Client: The target is a GCN5-related N-acetyltransferase from Clostridia. How does the starting minibinder sit on it?

Target: MRLETDRTVLRHFEGKDLEDLYDYCSQDGVGEMAGWKRHSNRLVSKEVLHININNNNIFAIENKENGKVIGHIAVNDDSENGREDTKELGFVLNCDYQNQGIMTEVIYQVLDYLFSKEIEYVYACYIQNNKSSKRLIEKCGFTLEQEGTFYSESLNETFKSFEYVYSKIVWQLQKKH

Starting design: MMTPAEIVEEDNLWGYLSRLGTAEAALAEIERQIAVTTDPDQLARLDFLYDYFRGIRDINDPFKGMREQRRARER

Co-folded model of the target and the binder:
């Protein structure tokens, strides 16, 4: 998948992305709000980069203005039931680029792409105290489906979790005239 | 078995460990490497890979576990 927004390019990770990946993955709070431990050094980031390059479901978000990779979005299979018409989003943005509408643009473009295919439902989740993800997910038009708990082995911590869904039908009604 | 010197030279350690065939084999190799590694940056790398091979869903899709755990409780 290669998609564009007004300000970004969504593309597969490449070997050149190491420094940008380290930049956002080493920031305080960025990983922890998504349930993973921040990167303490570039050797960790290099291993993650190899994993991401070999993962067809995760995409770098490249800022058009400066060519910098500023985050990522993952489009994962349905973890609950393996439904072929359902996807789950995971996303992270460099804190210097948050609160500018960038991830909203990215999510809308990904939703438009997925709902143009045979996808009927897209999920997004956040863990407790992640107010920015809550606001973003609700602003995009996702609706709360279920609350739960999540144990993160890497953080050795249990979080309250919030599972949101967006249906193709709702997406199409919001875009029609 | 990789020595600490070989770990430093291995650009794609995740790839090497993945080719060992099972998560159990990768974890055993990581434990051996940790036991003989003193460089804190290399130890952080090995700790990340250990977590990855133990709980891959938590690193790449942490919310997958949420939905699976919830389904188990609803029974």
């Amino acid at each position: 998948m290669r998609l564009e927004t007004d300000r970004t390019v969504l593309r597969h990770f490449e070997g050149k992305d190491l420094e940008d990946l380290y930049d956002y993955c080493s920031q305080d709070g960025v990983g922890e709000m998504a349930g993973w431990k921040r990167h303490s050094n570039r050797l960790v980031s290099k291993e993650v980069l190899h994993i991401n390059i070999n993962n067809n479901n995760i995409f770098a978000i490249e800022n058009k203005e400066n060519g910098k990779v500023i985050g990522h979005i993952a489009v994962n299979d349905d973890s609950e039931n393996g439904r072929e018409d359902t996807k789950e989003l995971g996303f992270v943005l460099n804190c210097d680029y948050q609160n500018q509408g960038i991830m909203t643009e990215v999510i809308y473009q990904v939703l438009d792409y997925l709902f143009s295919k045979e996808i009927e439902y897209v999920y997004a989740c956040y863990i407790q105290n992640n107010k920015s993800s809550k606001r973003l997910i609700e602003k995009c038009g996702f609706t709360l489906e279920q609350e739960g708990t999540f144990y993160s082995e890497s953080l050795n911590e249990t979080f309250k979790s919030f599972e949101y869904v967006y249906s193709k039908i709702v997406w199409q009604l919001q875009k029609k005239h | 078995m990789m020595t600490p010197a070989e770990i430093v030279e291995e650009d794609n350690l995740w790839g090497y460990l993945s080719r060992l065939g099972t998560a159990e084999a990768a974890l055993a190799e990581i434990e051996r490497q940790i036991a003989v590694t003193t460089d804190p940056d290399q130890l952080a790398r090995l700790d990340f890979l250990y977590d990855y091979f133990r709980g891959i869903r938590d690193i790449n899709d942490p919310f997958k576990g949420m939905r699976e755990q919830r389904r188990a409780r609803e029974r």

Consultant: Binder W14, R45 and F48 lie along the target helix spanning L43 to N54, while binder R67 and R70 reach an acidic patch that includes target E80 and E163. These structures, and every verdict on binding, are computed rather than measured.

Client: The first step is M2L+D58N. M2 has no steady contact; D58 touches target F150 and hydrogen-bonds to the E153 backbone.

Consultant: Predicted affinity is higher, making this the baseline. N58 keeps that bond and adds a backbone hydrogen bond to target S154, while L2 stays free. Removing a negative charge near E153 may help, though neither mutation is isolated.

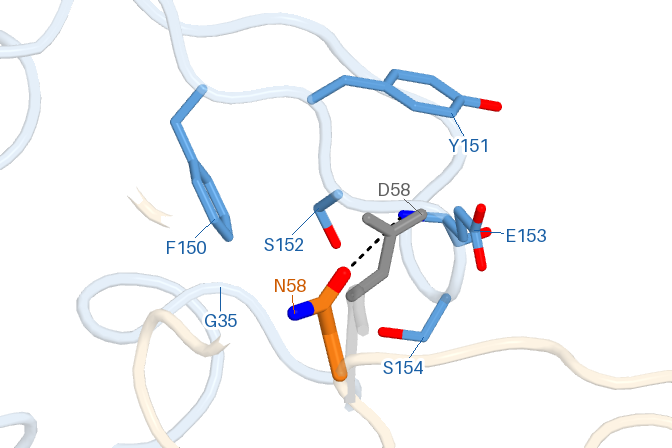
D58N near target F150, E153 and S154, with the old side chain gray, the new orange and target residues blue. Here and below, any dashes link polar atoms that lie close in one sampled model; the text goes by what most predictions agree on, which may be fewer bonds.

Client: What about E29L+Q33L+F63M? Only F63 contacts the target, at M33, A34, C125, I127 and F150.

Consultant: Predicted binding is essentially unchanged, so the baseline stays. M63 retains target A34 and I127, suggesting that a flexible hydrophobic chain can substitute for the ring.

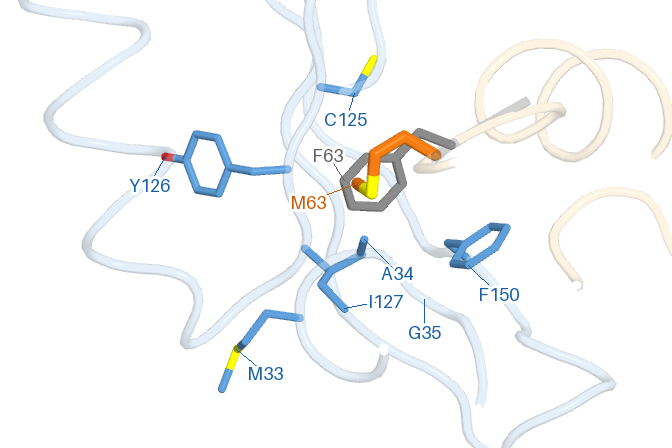
F63M beside target A34, C125, I127 and F150.

Client: And F48Q+E68K+R70K? F48 rests against target V44, E47, V48 and I51. E68 bonds through its backbone to target S79, and R70 pairs with target E80, E145 and E163.

Consultant: This is expected to hurt greatly. No reliable pose emerges, so the new contacts are unknown. Putting polar glutamine against a largely hydrophobic surface is one plausible cause.

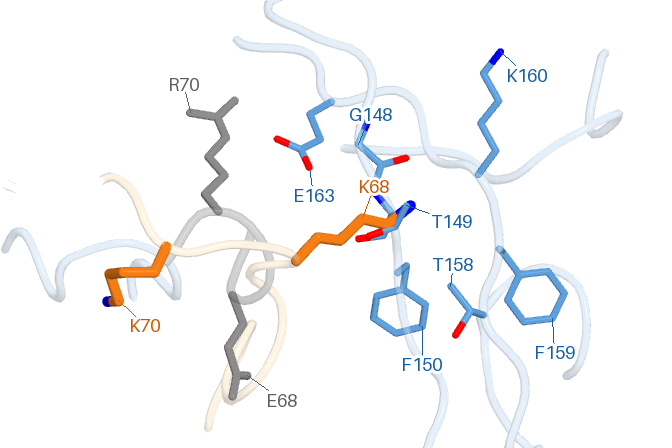
R70K and E68K laid onto the baseline pose, near target T149, F150 and E163.

Client: In L13I+I59V, L13 has a backbone hydrogen bond to target E47, and I59 touches target I51. What happens?

Consultant: Predicted affinity is much lower. I13 only grazes target E47, and V59 only grazes target W36. Isoleucine's branching near the backbone may disturb its helix, and valine may reach less far.

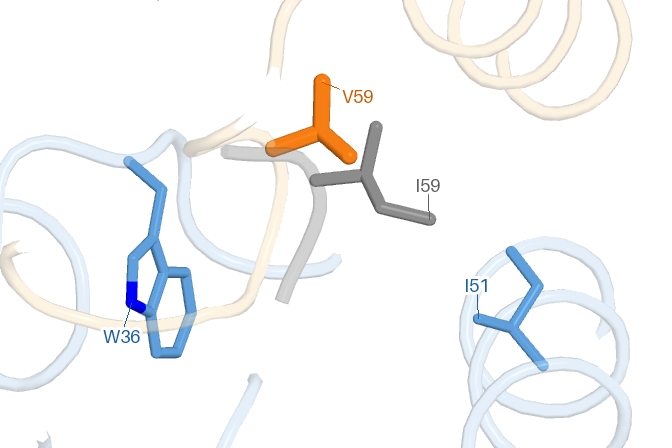
I59V with target W36 and I51.

Client: Next is P62F+F63M+E68S. P62 sits against target H72, G90, F91 and V92, F63 around target A34 and I127, and E68 at target S79.

Consultant: Predicted binding is reduced. The pose shifts: F62 meets target W36, V48 and H72, M63 moves to target I58 and A74, and the S68 backbone bonds to target E163. Replacing rigid proline with a bulky ring may reshape the loop.

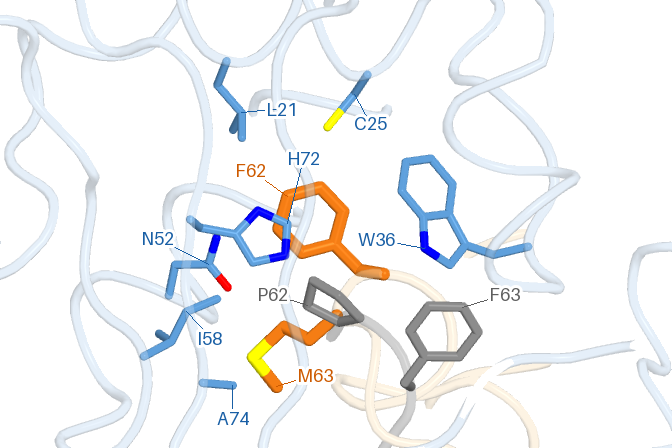
F63M and P62F near target W36, I58, H72 and A74, with the old binder laid onto the new pose.

Client: How about R45K+R67Y? R45 touches target L43 and forms a salt bridge with E47; R67 bridges to target D78, E80 and E88.

Consultant: The pair is expected to hurt. K45 keeps its packing but loses the bridge, and Y67 hydrogen-bonds to target D78 without pairing charges. Both acidic sites probably prefer arginine.

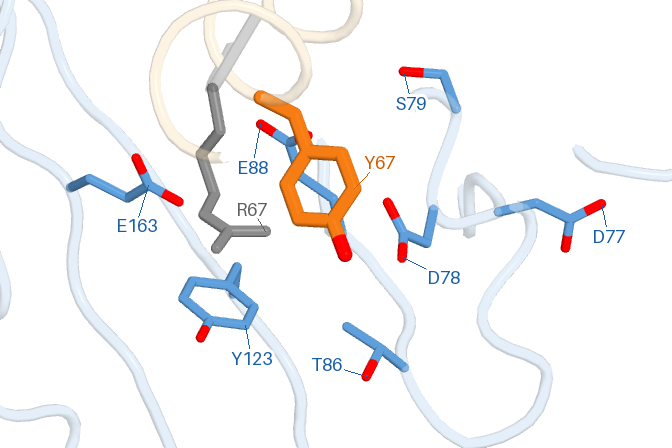
R67Y among target D78, E88 and Y123.

Client: Then E10Q+E29L+F63M? Neither glutamate has a steady contact, and F63 occupies its patch around target A34.

Consultant: Predicted binding is improved, and this becomes the baseline. M63 holds target A34, C125, I127 and F150, while Q10 and L29 stay free. E29L+F63M was neutral alongside Q33L, so adding Q10 or keeping Q33 may matter, but the contacts don't explain why.

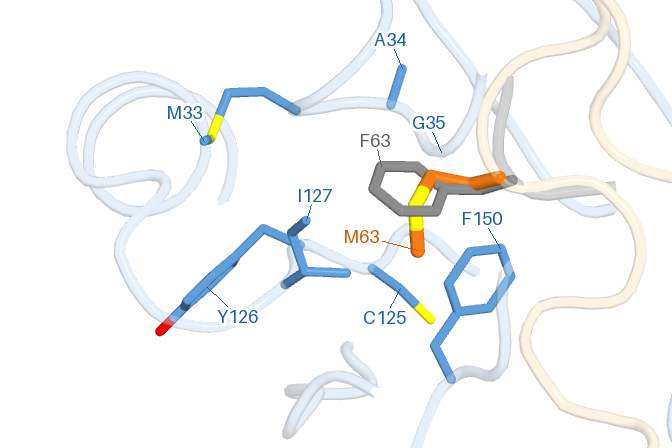
F63M against target A34, C125, I127 and F150.

Client: What of I30L+D51S+I59G? I30 has no steady contact, D51 brushes target K37, and I59 now brushes target W36.

Consultant: These are expected to help and are carried forward as the baseline. In a shifted pose, S51 lies against target E153 and S154, and binder R54 and N60 bond to E153. L30 and G59 make no steady contact. Shedding another negative charge may ease the approach to this acidic loop.

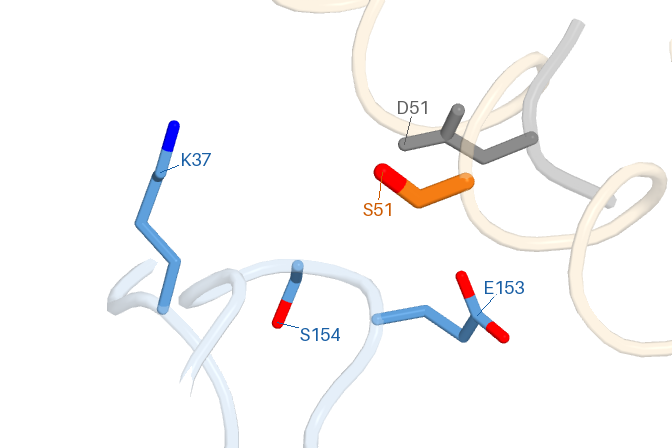
D51S with target K37, E153 and S154.

Client: Consider D11A+S51N+R54Y. D11 pairs with target K46 and hydrogen-bonds to H50. S51 touches target E153 and S154, and R54 bridges to E153.

Consultant: Predicted affinity is far lower. The binder shifts and A11 loses contact; N51 touches target S154, and Y54 touches E153 and S154. Losing two salt bridges is a likely cause.

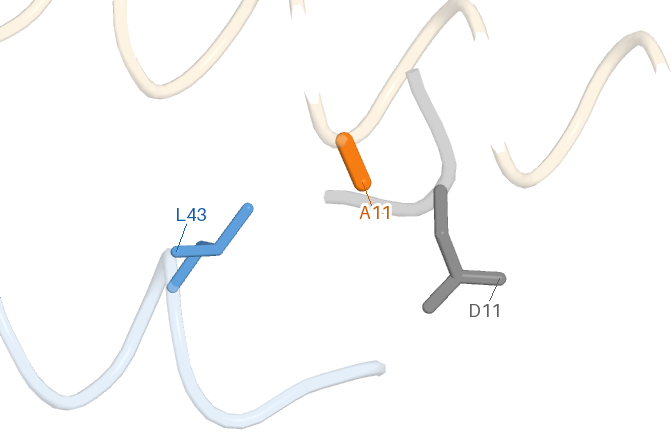
D11A near target L43, with the old binder laid onto the new pose.

Client: And R45K+F48M+R73M? R45 bridges to target E47, F48 covers the target helix from V44 to I51, and R73 bonds to target T149 while touching F150 and Y151.

Consultant: Here predicted binding is reduced. K45 loses the bridge, M48 misses target I51, and M73 has no steady partner. Any of these losses could contribute.

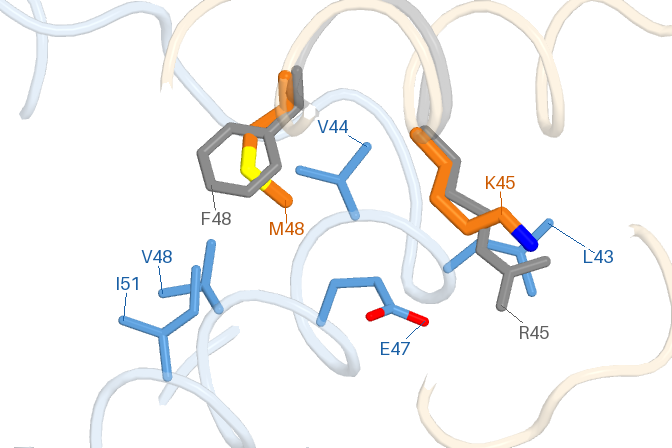
F48M and R45K along target L43, V44, E47, V48 and I51.

Client: What does N58H+Q69M+R70M do? N58 now skims target E153, Q69 skims target F150 and Y151, and R70 touches target G148 and pairs with E163.

Consultant: It lowers predicted affinity. The pose moves, with H58 bonding to target E153, M69 meeting F150 and M70 meeting T149. These contacts may not repay the lost salt bridge.

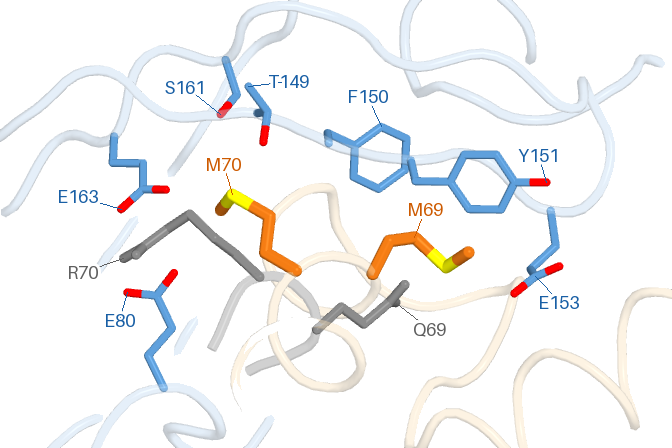
R70M and Q69M near target T149, F150 and E163.

Client: Take D41N+R45Y. Binder D41 touches target N41 and bonds to it through the backbone; R45 engages target L43 and E47.

Consultant: Predicted binding is sharply reduced. The new asparagine keeps the backbone bond, and Y45 rests on target L43, V44 and E47. Packing apparently cannot replace the charge pair, though D41N may share the blame.

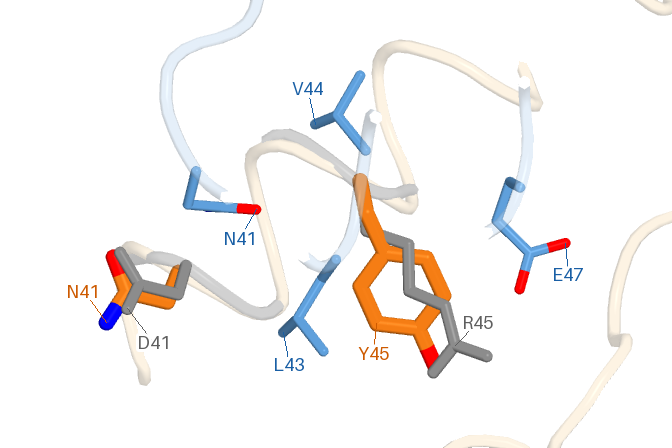
R45Y and D41N beside target N41, L43, V44 and E47.

Client: How does F48A+L49N fare? F48 spans target V44, E47, V48 and I51, and L49 leans on E47.

Consultant: It is expected to hurt badly. The pose changes, leaving A48 faintly touching target N156 and N49 without steady contact. Removing hydrophobic bulk probably unseats the binder from the target helix.

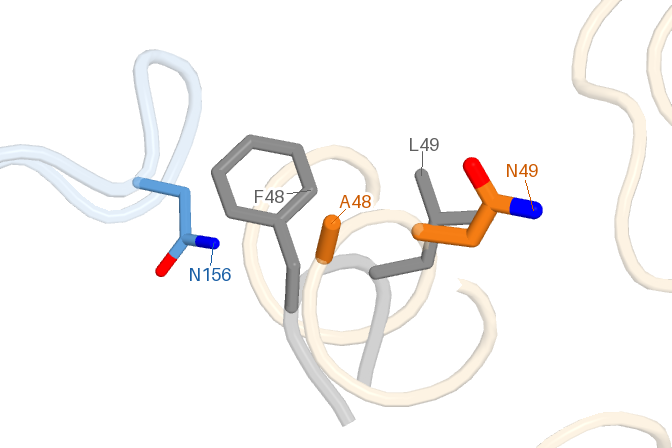
F48A and L49N near target N156, with the old binder laid onto the new pose.

Client: And D41A+Q42E+N58Q? D41 contacts target N41, Q42 touches target L43, and N58 grazes target E153.

Consultant: Predicted affinity is lower. All three keep those contacts, so the local picture doesn't explain it. Farther away, binder M66 and R67 lose backbone bonds to target E88.

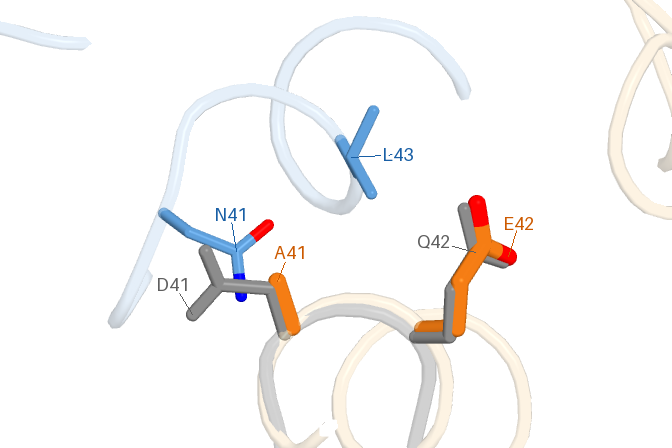
D41A and Q42E with target N41 and L43.

Client: What about N12R+W14R+M63Y? N12 touches target H50. W14 covers target H50, I51 and N54, with a backbone bond to E47, and M63 now touches target N55.

Consultant: Predicted binding is greatly reduced. R12 loses contact, R14 bonds to target E47 and H50, and Y63 meets target I51 and I58. Binder D11 also loses its bonds. The new salt bridge probably cannot replace those and tryptophan's broad packing.

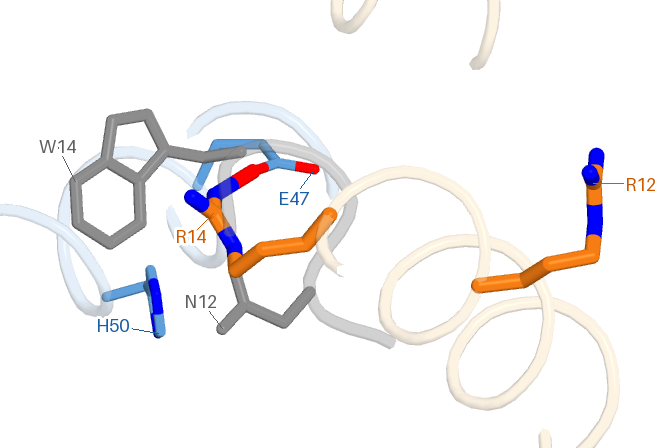
W14R and N12R near target E47 and H50, with the old binder laid onto the new pose.

Client: Which design comes out best?

Consultant: The one carrying M2L+E10Q+E29L+I30L+D51S+D58N+I59G+F63M, whose predicted affinity is far higher than at the start, with a confidently modelled interface.

Final design: MLTPAEIVEQDNLWGYLSRLGTAEAALALLERQIAVTTDPDQLARLDFLYSYFRGIRNGNDPMKGMREQRRARER

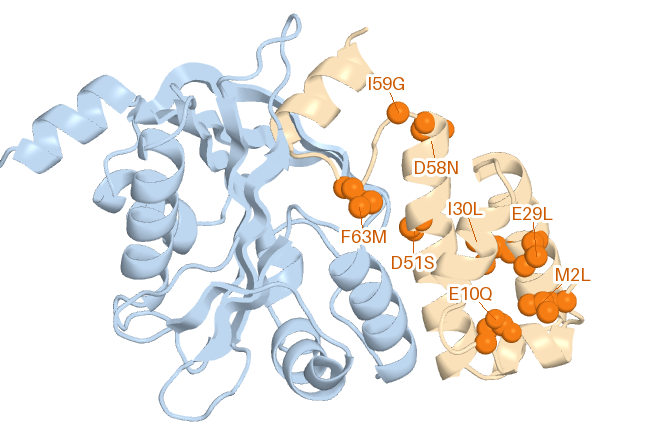
The final complex, with the target pale blue, the binder pale orange and side chains changed from the start as orange spheres.

Client: So what does this target want from a binder?

Consultant: The predictions favor large aromatics at binder positions 14 and 48, covering the target helix around I51. Beside them, binder D11 and R45 pair with target K46 and E47. Near target E153, they favor neutral polar residues at binder 51 and 58, with arginine at 54.

Binder R67, R70 and R71 suit the acidic patch of target D78, E80, E145 and E163. Binder M66 covers target C125, I127 and F150, and binder R73 hydrogen-bonds to target T149.

The predictions disfavor shrinking F48, replacing W14 or P62, and trading salt bridges for packing; even lysine at binder 45 loses its modelled bridge. Because the mutations come in groups, each single-position preference remains an inference.